The target is a bacterial DUF2442 domain-containing protein.

Target sequence: MSISANKPLAKNVKFDTDMMWLELVDGRKLGVPLAYFPRLLNAQLEQCQHYEISGGGSGLHWDELDEDISVEYLLMGIGDRARSYSSSENLAA

Starting binder: PSKVRFESEAGGRTVIISAELKEDEDGEYIEIRYENNPGMPVIVFQNPDMDFEEFEKYFSQSYPYIPVPRETLKTIYDRLMALRNQ

A model of the two together, with the target as the first chain:
Amino acid sequence: MSISANKPLAKNVKFDTDMMWLELVDGRKLGVPLAYFPRLLNAQLEQCQHYEISGGGSGLHWDELDEDISVEYLLMGIGDRARSYSSSENLAA
Amino acid sequence: PSKVRFESEAGGRTVIISAELKEDEDGEYIEIRYENNPGMPVIVFQNPDMDFEEFEKYFSQSYPYIPVPRETLKTIYDRLMALRNQ
């Protein structure tokens, strides 16, 4: 099996004031600073809790916040940079 | 907490990994941090009874793009197990 064959799959997400904690199917937990996800950091707790798990656990989606997060991408350590640049027209503005 | 420093083979970047044995109402767990890169997630292993082969596997799956030398992982693991046996 290659290194990429074991994709991390989320089954639950919980929120602290400045962290989100993903529980993975294999029993690991990932603690991710919300500072890299300003749409989540600045949202109300209720909005953060209204996420959907997609791809069998490979993705998280917040329809209200227009935010999408790849769980595998979190292991690369690129926080909100990948998501903020999905709106790259903002740099021209 | 056990803290180790090495240079990454993939570009010469310094990597500082810390591992800490912690306890809550559900028992003991291992918390792992990439101290000099705040964009990396904190990793928690909820079963501290794993042997070194399991620890190495879960570590590699948690930081798949950071080639930590096996000797370094063994040092971290041994320090954690020594703490459990105090």
């Amino acid at each position: 099996m290659s290194i990429s064959a074991n994709k991390p799959l989320a089954k639950n997400v919980k929120f602290d004031t400045d962290m989100m904690w993903l529980e993975l199917v294999d029993g690991r937990k990932l603690g991710v600073p919300l500072a890299y996800f300003p749409r989540l950091l600045n949202a109300q707790l209720e909005q953060c809790q209204h996420y959907e798990i997609s791809g069998g656990g490979s993705g998280l989606h917040w329809d209200e916040l227009d935010e999408d997060i790849s769980v595998e991408y979190l292991l690369m350590g690129i926080g909100d940079r990948a998501r903020s640049y999905s709106s790259s027209e903002n740099l021209a503005a | 907490p056990s803290k180790v420093r090495f240079e990454s083979e993939a570009g010469g970047r310094t990597v500082i990994i810390s591992a800490e044995l912690k306890e809550d109402e559900d028992g003991e767990y291992i918390e792992i941090r990439y101290e000099n890169n705040p964009g990396m997630p904190v990793i928690v292993f909820q079963n501290p009874d794993m042997d070194f082969e399991e620890f190495e596997k879960y570590f590699s799956q948690s930081y798949p793009y950071i080639p930590v030398p096996r000797e370094t992982l063994k040092t971290i693991y041994d320090r954690l197990m020594a703490l459990r046996n105090q």

All structures and effects here are computed, with each outcome resting on a model's assessment of the interface rather than on measurement.

## Trial 1: Around strand 4

What happens when the binder takes serine in place of Gly39, alanine in place of Pro41 and Ser62, and tyrosine in place of Ile43? The result is a large predicted loss, with no reliable pose. In the starting design, which stays the template, Pro41 lies against target Leu30, Leu74 and Leu75, and Ile43 against Leu30. Resizing side chains on this greasy patch may spoil the fit.

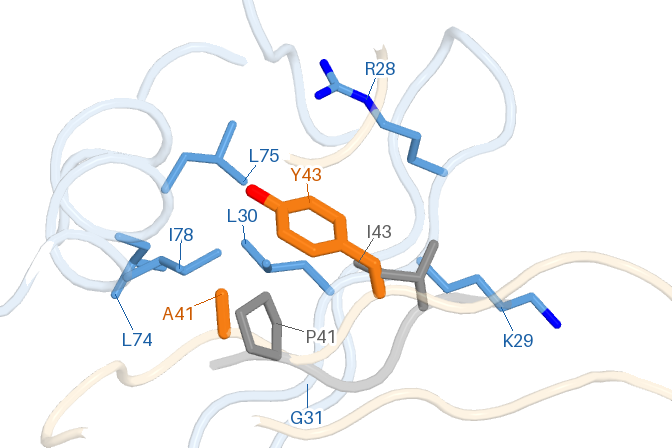
Alanine in place of Pro41 and tyrosine in place of Ile43 near target Leu30, Leu74 and Leu75, with old side chains gray, new ones orange and target residues blue. In every panel, a dashed line is a polar contact in that particular model; the discussion ignores those that don't recur across predictions.

## Trial 2: Loop residues

How about alanine in place of Pro41, glutamate in place of Gln46 and phenylalanine in place of Tyr65? This is strongly disfavored by the calculation, again without a dependable pose. The template's Gln46 hydrogen-bonds to the backbone of target Gly27, and its Tyr65 rests on target Met76. Losing Pro41 is the common thread so far.

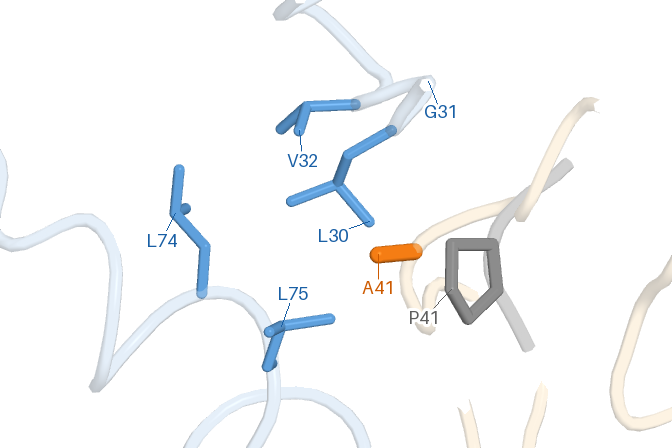
Alanine in place of Pro41, beside target Leu30, Leu74 and Leu75.

## Trial 3: Acidic side chains

Suppose we put isoleucine in place of Val44, aspartate in place of Gln46, phenylalanine in place of Gln61 and glutamate in place of Ser62? The set is computed to be unfavorable. The pose shifts, and although Asp46 forms a salt bridge with target Lys29, positions 61 and 62 lose their hydrogen bonds to target Arg28, which may outweigh it.

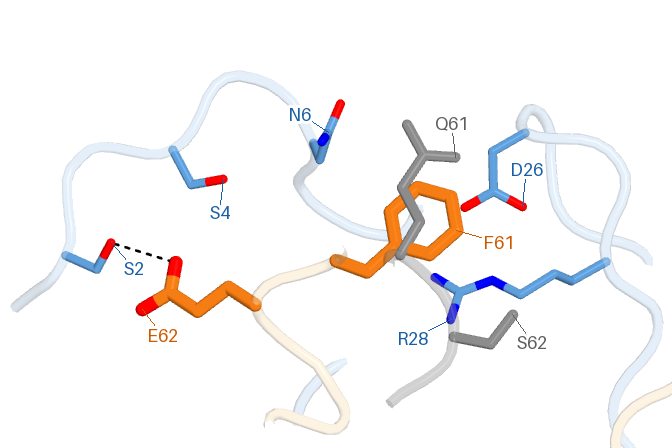
Phenylalanine in place of Gln61 and glutamate in place of Ser62 near target Asp26 and Arg28, with the old binder overlaid on the new pose.

## Trial 4: Nonpolar side chains

What of leucine in place of Asn37, isoleucine in place of Val44 and proline in place of Gln46? These are predicted to boost binding, and the variant becomes the template. Ile44 keeps the backbone hydrogen bond to target Lys29, and its extra carbon reaches target Trp21. Pro46 trades a hydrogen bond for packing against target Gly27 and Arg28, while Leu37 makes no lasting contact. Closer packing plausibly explains the gain.

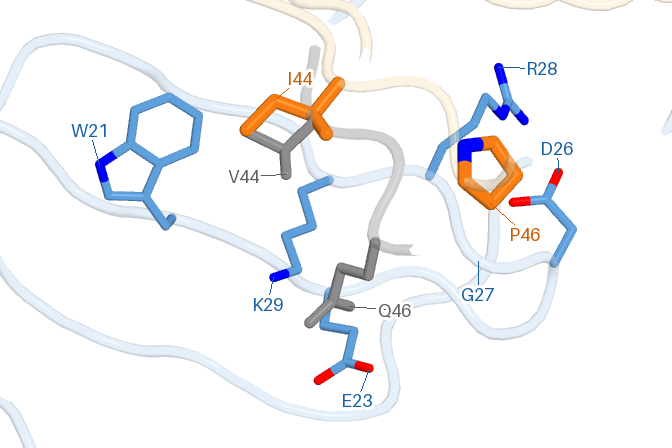
Isoleucine in place of Val44 and proline in place of Gln46, by target Trp21, Gly27, Arg28 and Lys29.

## Trial 5: Near and far

What follows from asparagine in place of Ser2, glutamate in place of Phe6, valine in place of Ile43 and serine in place of Tyr65? A predicted gain, and all are carried forward. Val43 touches target Arg28 as well as Leu30. Ser65 still lies against target Met76 but also hydrogen-bonds to its backbone, a likely contribution. Positions 2 and 6 stay off the interface.

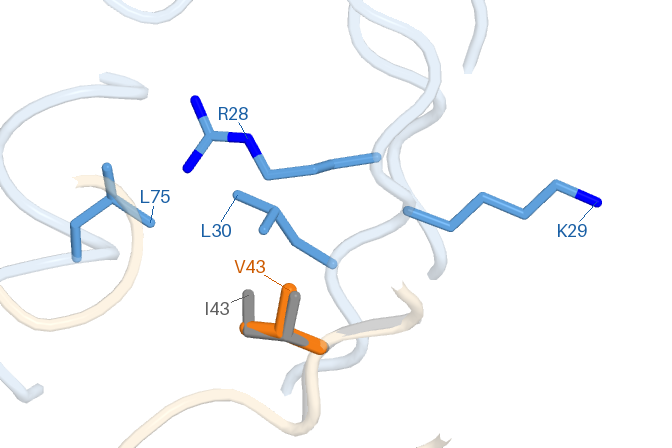
Valine in place of Ile43, near target Arg28 and Leu30.

## Trial 6: Moving aromatic rings

What about phenylalanine in place of Ile44, glycine in place of Tyr58 and tyrosine in place of Ser65? The calculation heavily disfavors them. Phe44 keeps the same partners, but Gly58 has no side chain to lay against target Arg28, and Tyr65 gives up the hydrogen bond to target Met76. Either loss could matter.

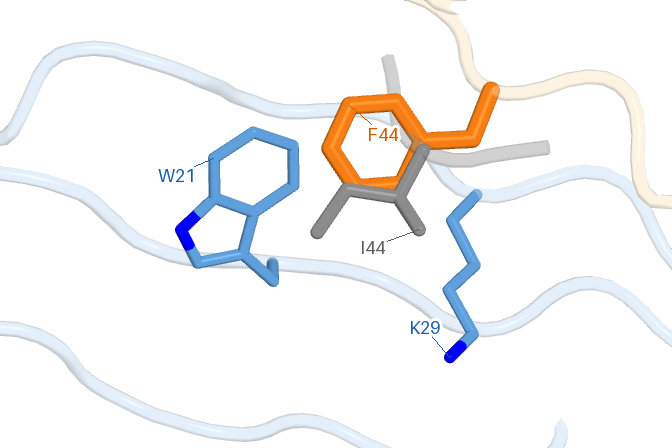
Phenylalanine in place of Ile44, beside target Trp21 and Lys29.

## Trial 7: The prolines

How does the binder fare with alanine in place of Pro38 and Pro41, lysine in place of Pro46 and threonine in place of Ser62? The predicted loss is large, and no pose is trustworthy. These prolines flank strand 4, so their stiffness may hold it in position against the target.

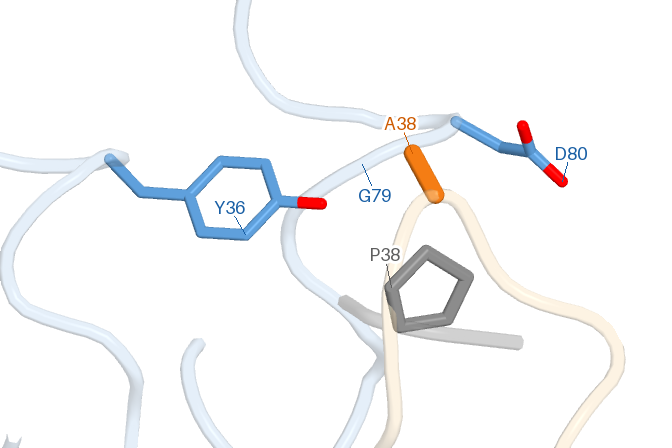
Alanine in place of Pro38 near target Tyr36, with the variant overlaid on the template's pose.

## Trial 8: Loops at the periphery

And asparagine in place of Gly11, aspartate in place of Asn36 and leucine in place of Phe45? They are computed to be favorable, giving a new template. Where glycine made no steady contact, Asn11 hydrogen-bonds to the backbone of target Tyr85 and Ser86. It also packs against Tyr85, as binder Ala10, Arg13 and Val15 now do, although Arg13 loses its salt bridge to target Asp80. Asp36 and Leu45 only graze the target, so the patch around Tyr85 is the likeliest explanation.

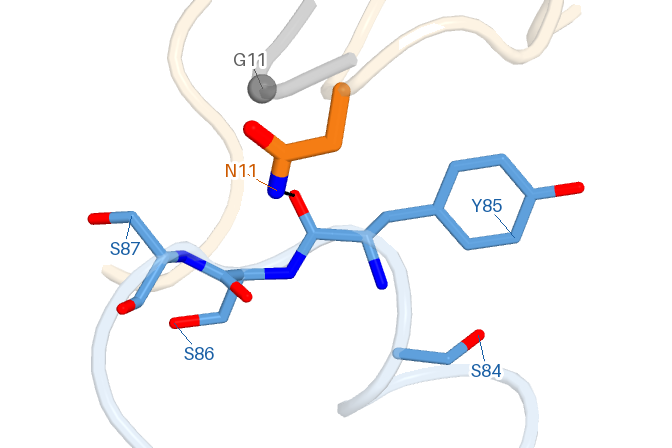
Asparagine in place of Gly11 near target Tyr85 and Ser86, with the old binder overlaid on the new pose.

## Trial 9: Longer side chains

What comes of serine in place of Arg13, leucine in place of Asp36, arginine in place of Pro41 and methionine in place of Val42? They are predicted to diminish binding sharply, leaving no credible pose. Arginine would bring a charge to target Leu74 and Leu75, where proline offers a compact nonpolar ring.

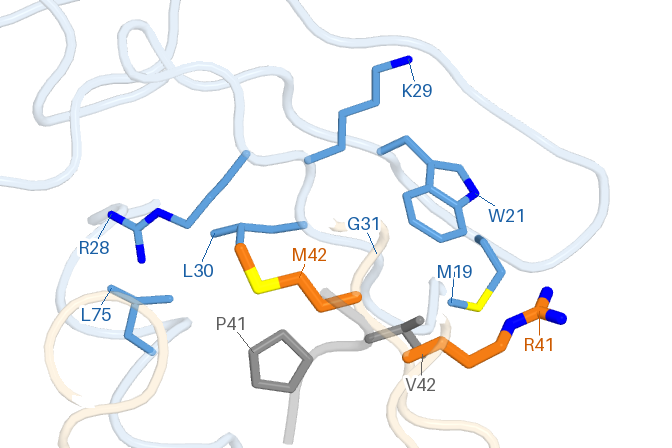
Arginine in place of Pro41 and methionine in place of Val42 near target Trp21 and Leu75, overlaid on the template's pose.

## Trial 10: Bulk on the strands

Is there room for tyrosine in place of Val15 and Ile44, and leucine in place of Val42? The calculation disfavors the combination. Strand 4 keeps its backbone hydrogen bonds, but Leu42 misses target Trp21, which valine touches. Binder positions 10, 11 and 15 also let go of target Tyr85.

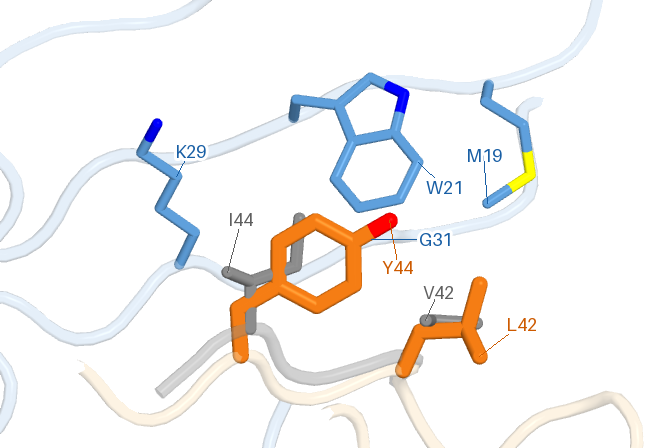
Tyrosine in place of Ile44 and leucine in place of Val42, by target Trp21, Lys29 and Gly31.

## Trial 11: Smaller and larger

What if we use serine in place of Ala10, alanine in place of Val15, glycine in place of Leu45 and tryptophan in place of Tyr58? This brings a predicted loss. Trp58 still meets target Arg28, but Ser10 only brushes target Tyr85 and Asn11 stops packing against it, suggesting a looser hold.

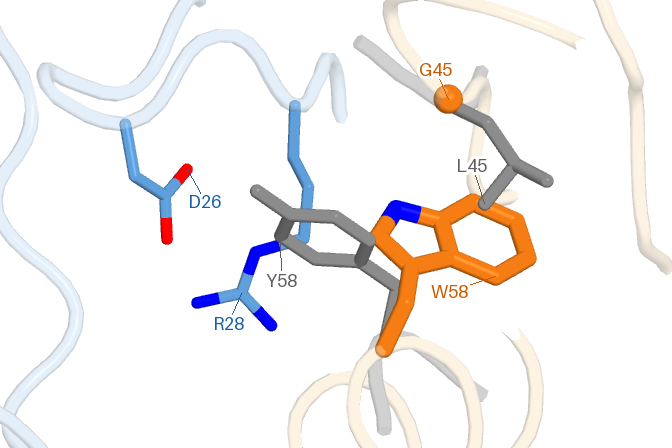
Tryptophan in place of Tyr58 and glycine in place of Leu45, near target Asp26 and Arg28.

## Trial 12: Amide to acid

What do aspartate in place of Asn11, phenylalanine in place of Leu37 and alanine in place of Ser62 do? They are computed to be very unfavorable. Aspartate lacks asparagine's hydrogen-bond donor, which may be why it leaves the target backbone. The binder's packing around target Tyr85, which by now includes Leu37, falls away, and Ala62 has no hydroxyl for target Arg28.

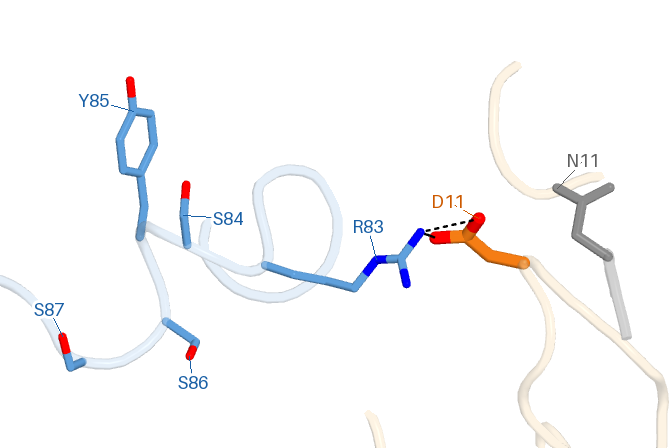
Aspartate in place of Asn11, near target Tyr85 and Ser86.

## Trial 13: Tryptophans at the rim

Consider tryptophan in place of Thr14 and Asp36, with isoleucine in place of Ser65: what results? A large predicted loss. Neither tryptophan finds a steady partner, and Ile65 touches target Met76 without the hydrogen bond. As in trial 6, bulk seems a poor exchange for serine's hydroxyl.

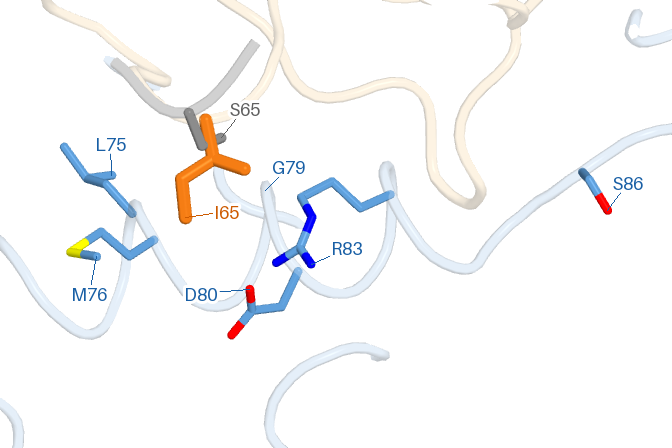
Isoleucine in place of Ser65, beside target Leu75 and Met76.

## Trial 14: Flexible side chains

How about methionine in place of Tyr58 and Pro67, and lysine in place of Tyr63? These are predicted to diminish binding greatly. Met58 still packs against target Arg28 and Lys63 still skims target Leu75. A few contacts elsewhere lapse, but hardly enough to explain so large an effect.

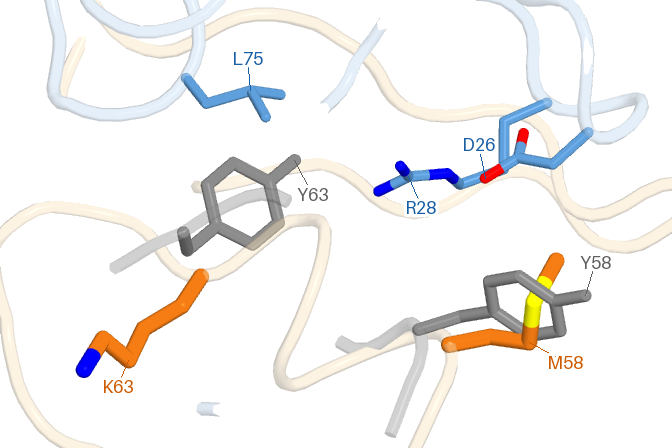
Methionine in place of Tyr58 and lysine in place of Tyr63, near target Arg28 and Leu75.

## Trial 15: Position 39 and its neighbors

What happens with arginine in place of Gly39 and alanine in place of Val42 and Pro46? The set is strongly disfavored by the calculation, which cannot place the binder with confidence. The template's Gly39 hydrogen-bonds through its backbone to target Tyr36 and Ile78, an approach that may leave little room for a side chain. The alanines also offer less surface for packing.

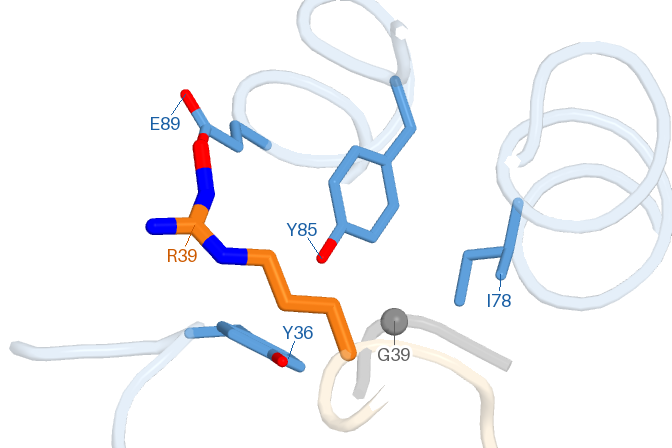
Arginine in place of Gly39, near target Tyr36 and Ile78.

## Trial 16: Greasier loops

What about leucine in place of Asn11 and Pro46, and isoleucine in place of Ser65? The predicted loss is large, and the binder adopts a different pose. Leu46 retains contact with target Arg28, but positions 11 and 65 disengage, plausibly because hydrocarbon side chains cannot hydrogen-bond to the target backbone.

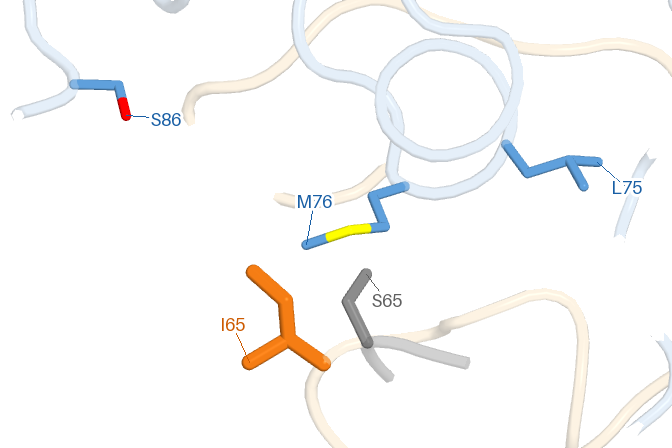
Isoleucine in place of Ser65, near target Leu75 and Met76.

## Trial 17: A ring at position 42

Where do isoleucine in place of Val15, alanine in place of Leu37, tyrosine in place of Val42 and glutamine in place of Ser62 lead? To a variant computed to be highly unfavorable. Tyr42 reaches target Met19, and Gln62 hydrogen-bonds to the backbone of target Leu75 instead of to Arg28. But the pose shifts and much of the hold on target Tyr85 goes, apparently costing more than the new contacts return.

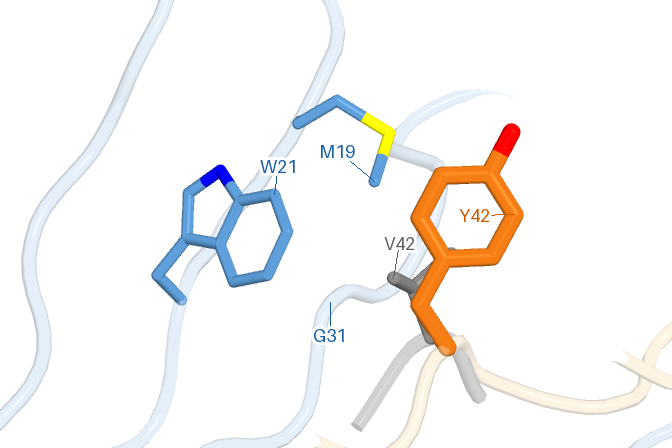
Tyrosine in place of Val42, by target Met19, Trp21 and Gly31.

## Trial 18: Along the central stretch

What of alanine in place of Val15 and Pro46, serine in place of Met40 and isoleucine in place of Val42? The calculation strongly disfavors them and finds no convincing pose. The template's Met40 lies against target Met76 and Ala82, a nonpolar contact that small, polar serine is unlikely to replace.

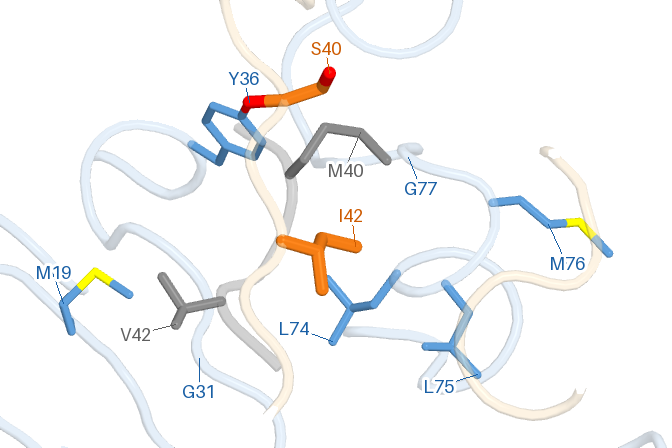
Isoleucine in place of Val42 and serine in place of Met40, near target Met19, Gly31 and Met76.

## Trial 19: Outside the close contacts

Do alanine in place of Ser18, phenylalanine in place of Tyr63 and glycine in place of Pro67 matter? They are predicted to diminish binding. None of these positions does more than graze the target, yet binder Ala10 and Asn11 lose their hold on target Tyr85. Glycine's flexibility might loosen that region indirectly.

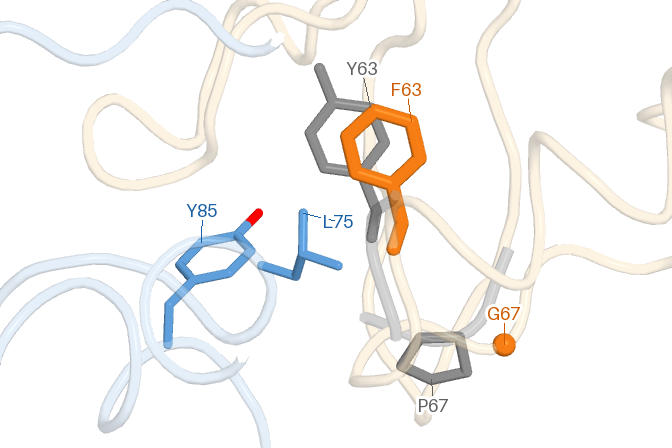
Phenylalanine in place of Tyr63 and glycine in place of Pro67, near target Leu75 and Tyr85.

## What the target asks for

The best design is the template from trial 8, which combines the substitutions of trials 4, 5 and 8 for a large predicted gain over the start.

Final binder: PNKVREESEANGRTVIISAELKEDEDGEYIEIRYEDLPGMPVVILPNPDMDFEEFEKYFSQSYPSIPVPRETLKTIYDRLMALRNQ

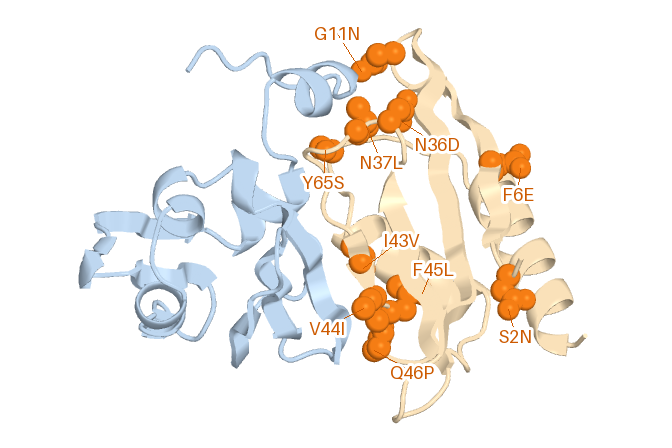
The final complex, with the target pale blue, the binder pale orange and side chains that differ from the start as orange spheres.

Because substitutions always come in groups, the lessons for single positions are inferences. The predictions favor a binder strand that pairs with the backbone of target Lys29 and Gly31 and carries compact branched side chains: Val42 and Ile44 against target Trp21, and Val43 against target Leu30. Around that strand they favor binder Gly39 for its close approach, nonpolar Met40 and Pro41 on target Leu74 to Met76, and Pro46 by target Gly27 and Arg28.

At the edges, they favor small hydrogen-bonding side chains: binder Ser62 for target Arg28, Ser65 for the backbone of target Met76, and Asn11 for that of target Tyr85 and Ser86. Packing completes the hold, with binder Tyr58 against target Arg28, and binder Ala10, Arg13, Val15, Leu37 and Ile66 around target Tyr85.

They disfavor replacing the binder's Gly39, Pro41 or Val42, putting aromatic rings on strand 4, swapping those small polar residues for greasy or acidic ones, and gaining new contacts at the expense of the grip on target Tyr85.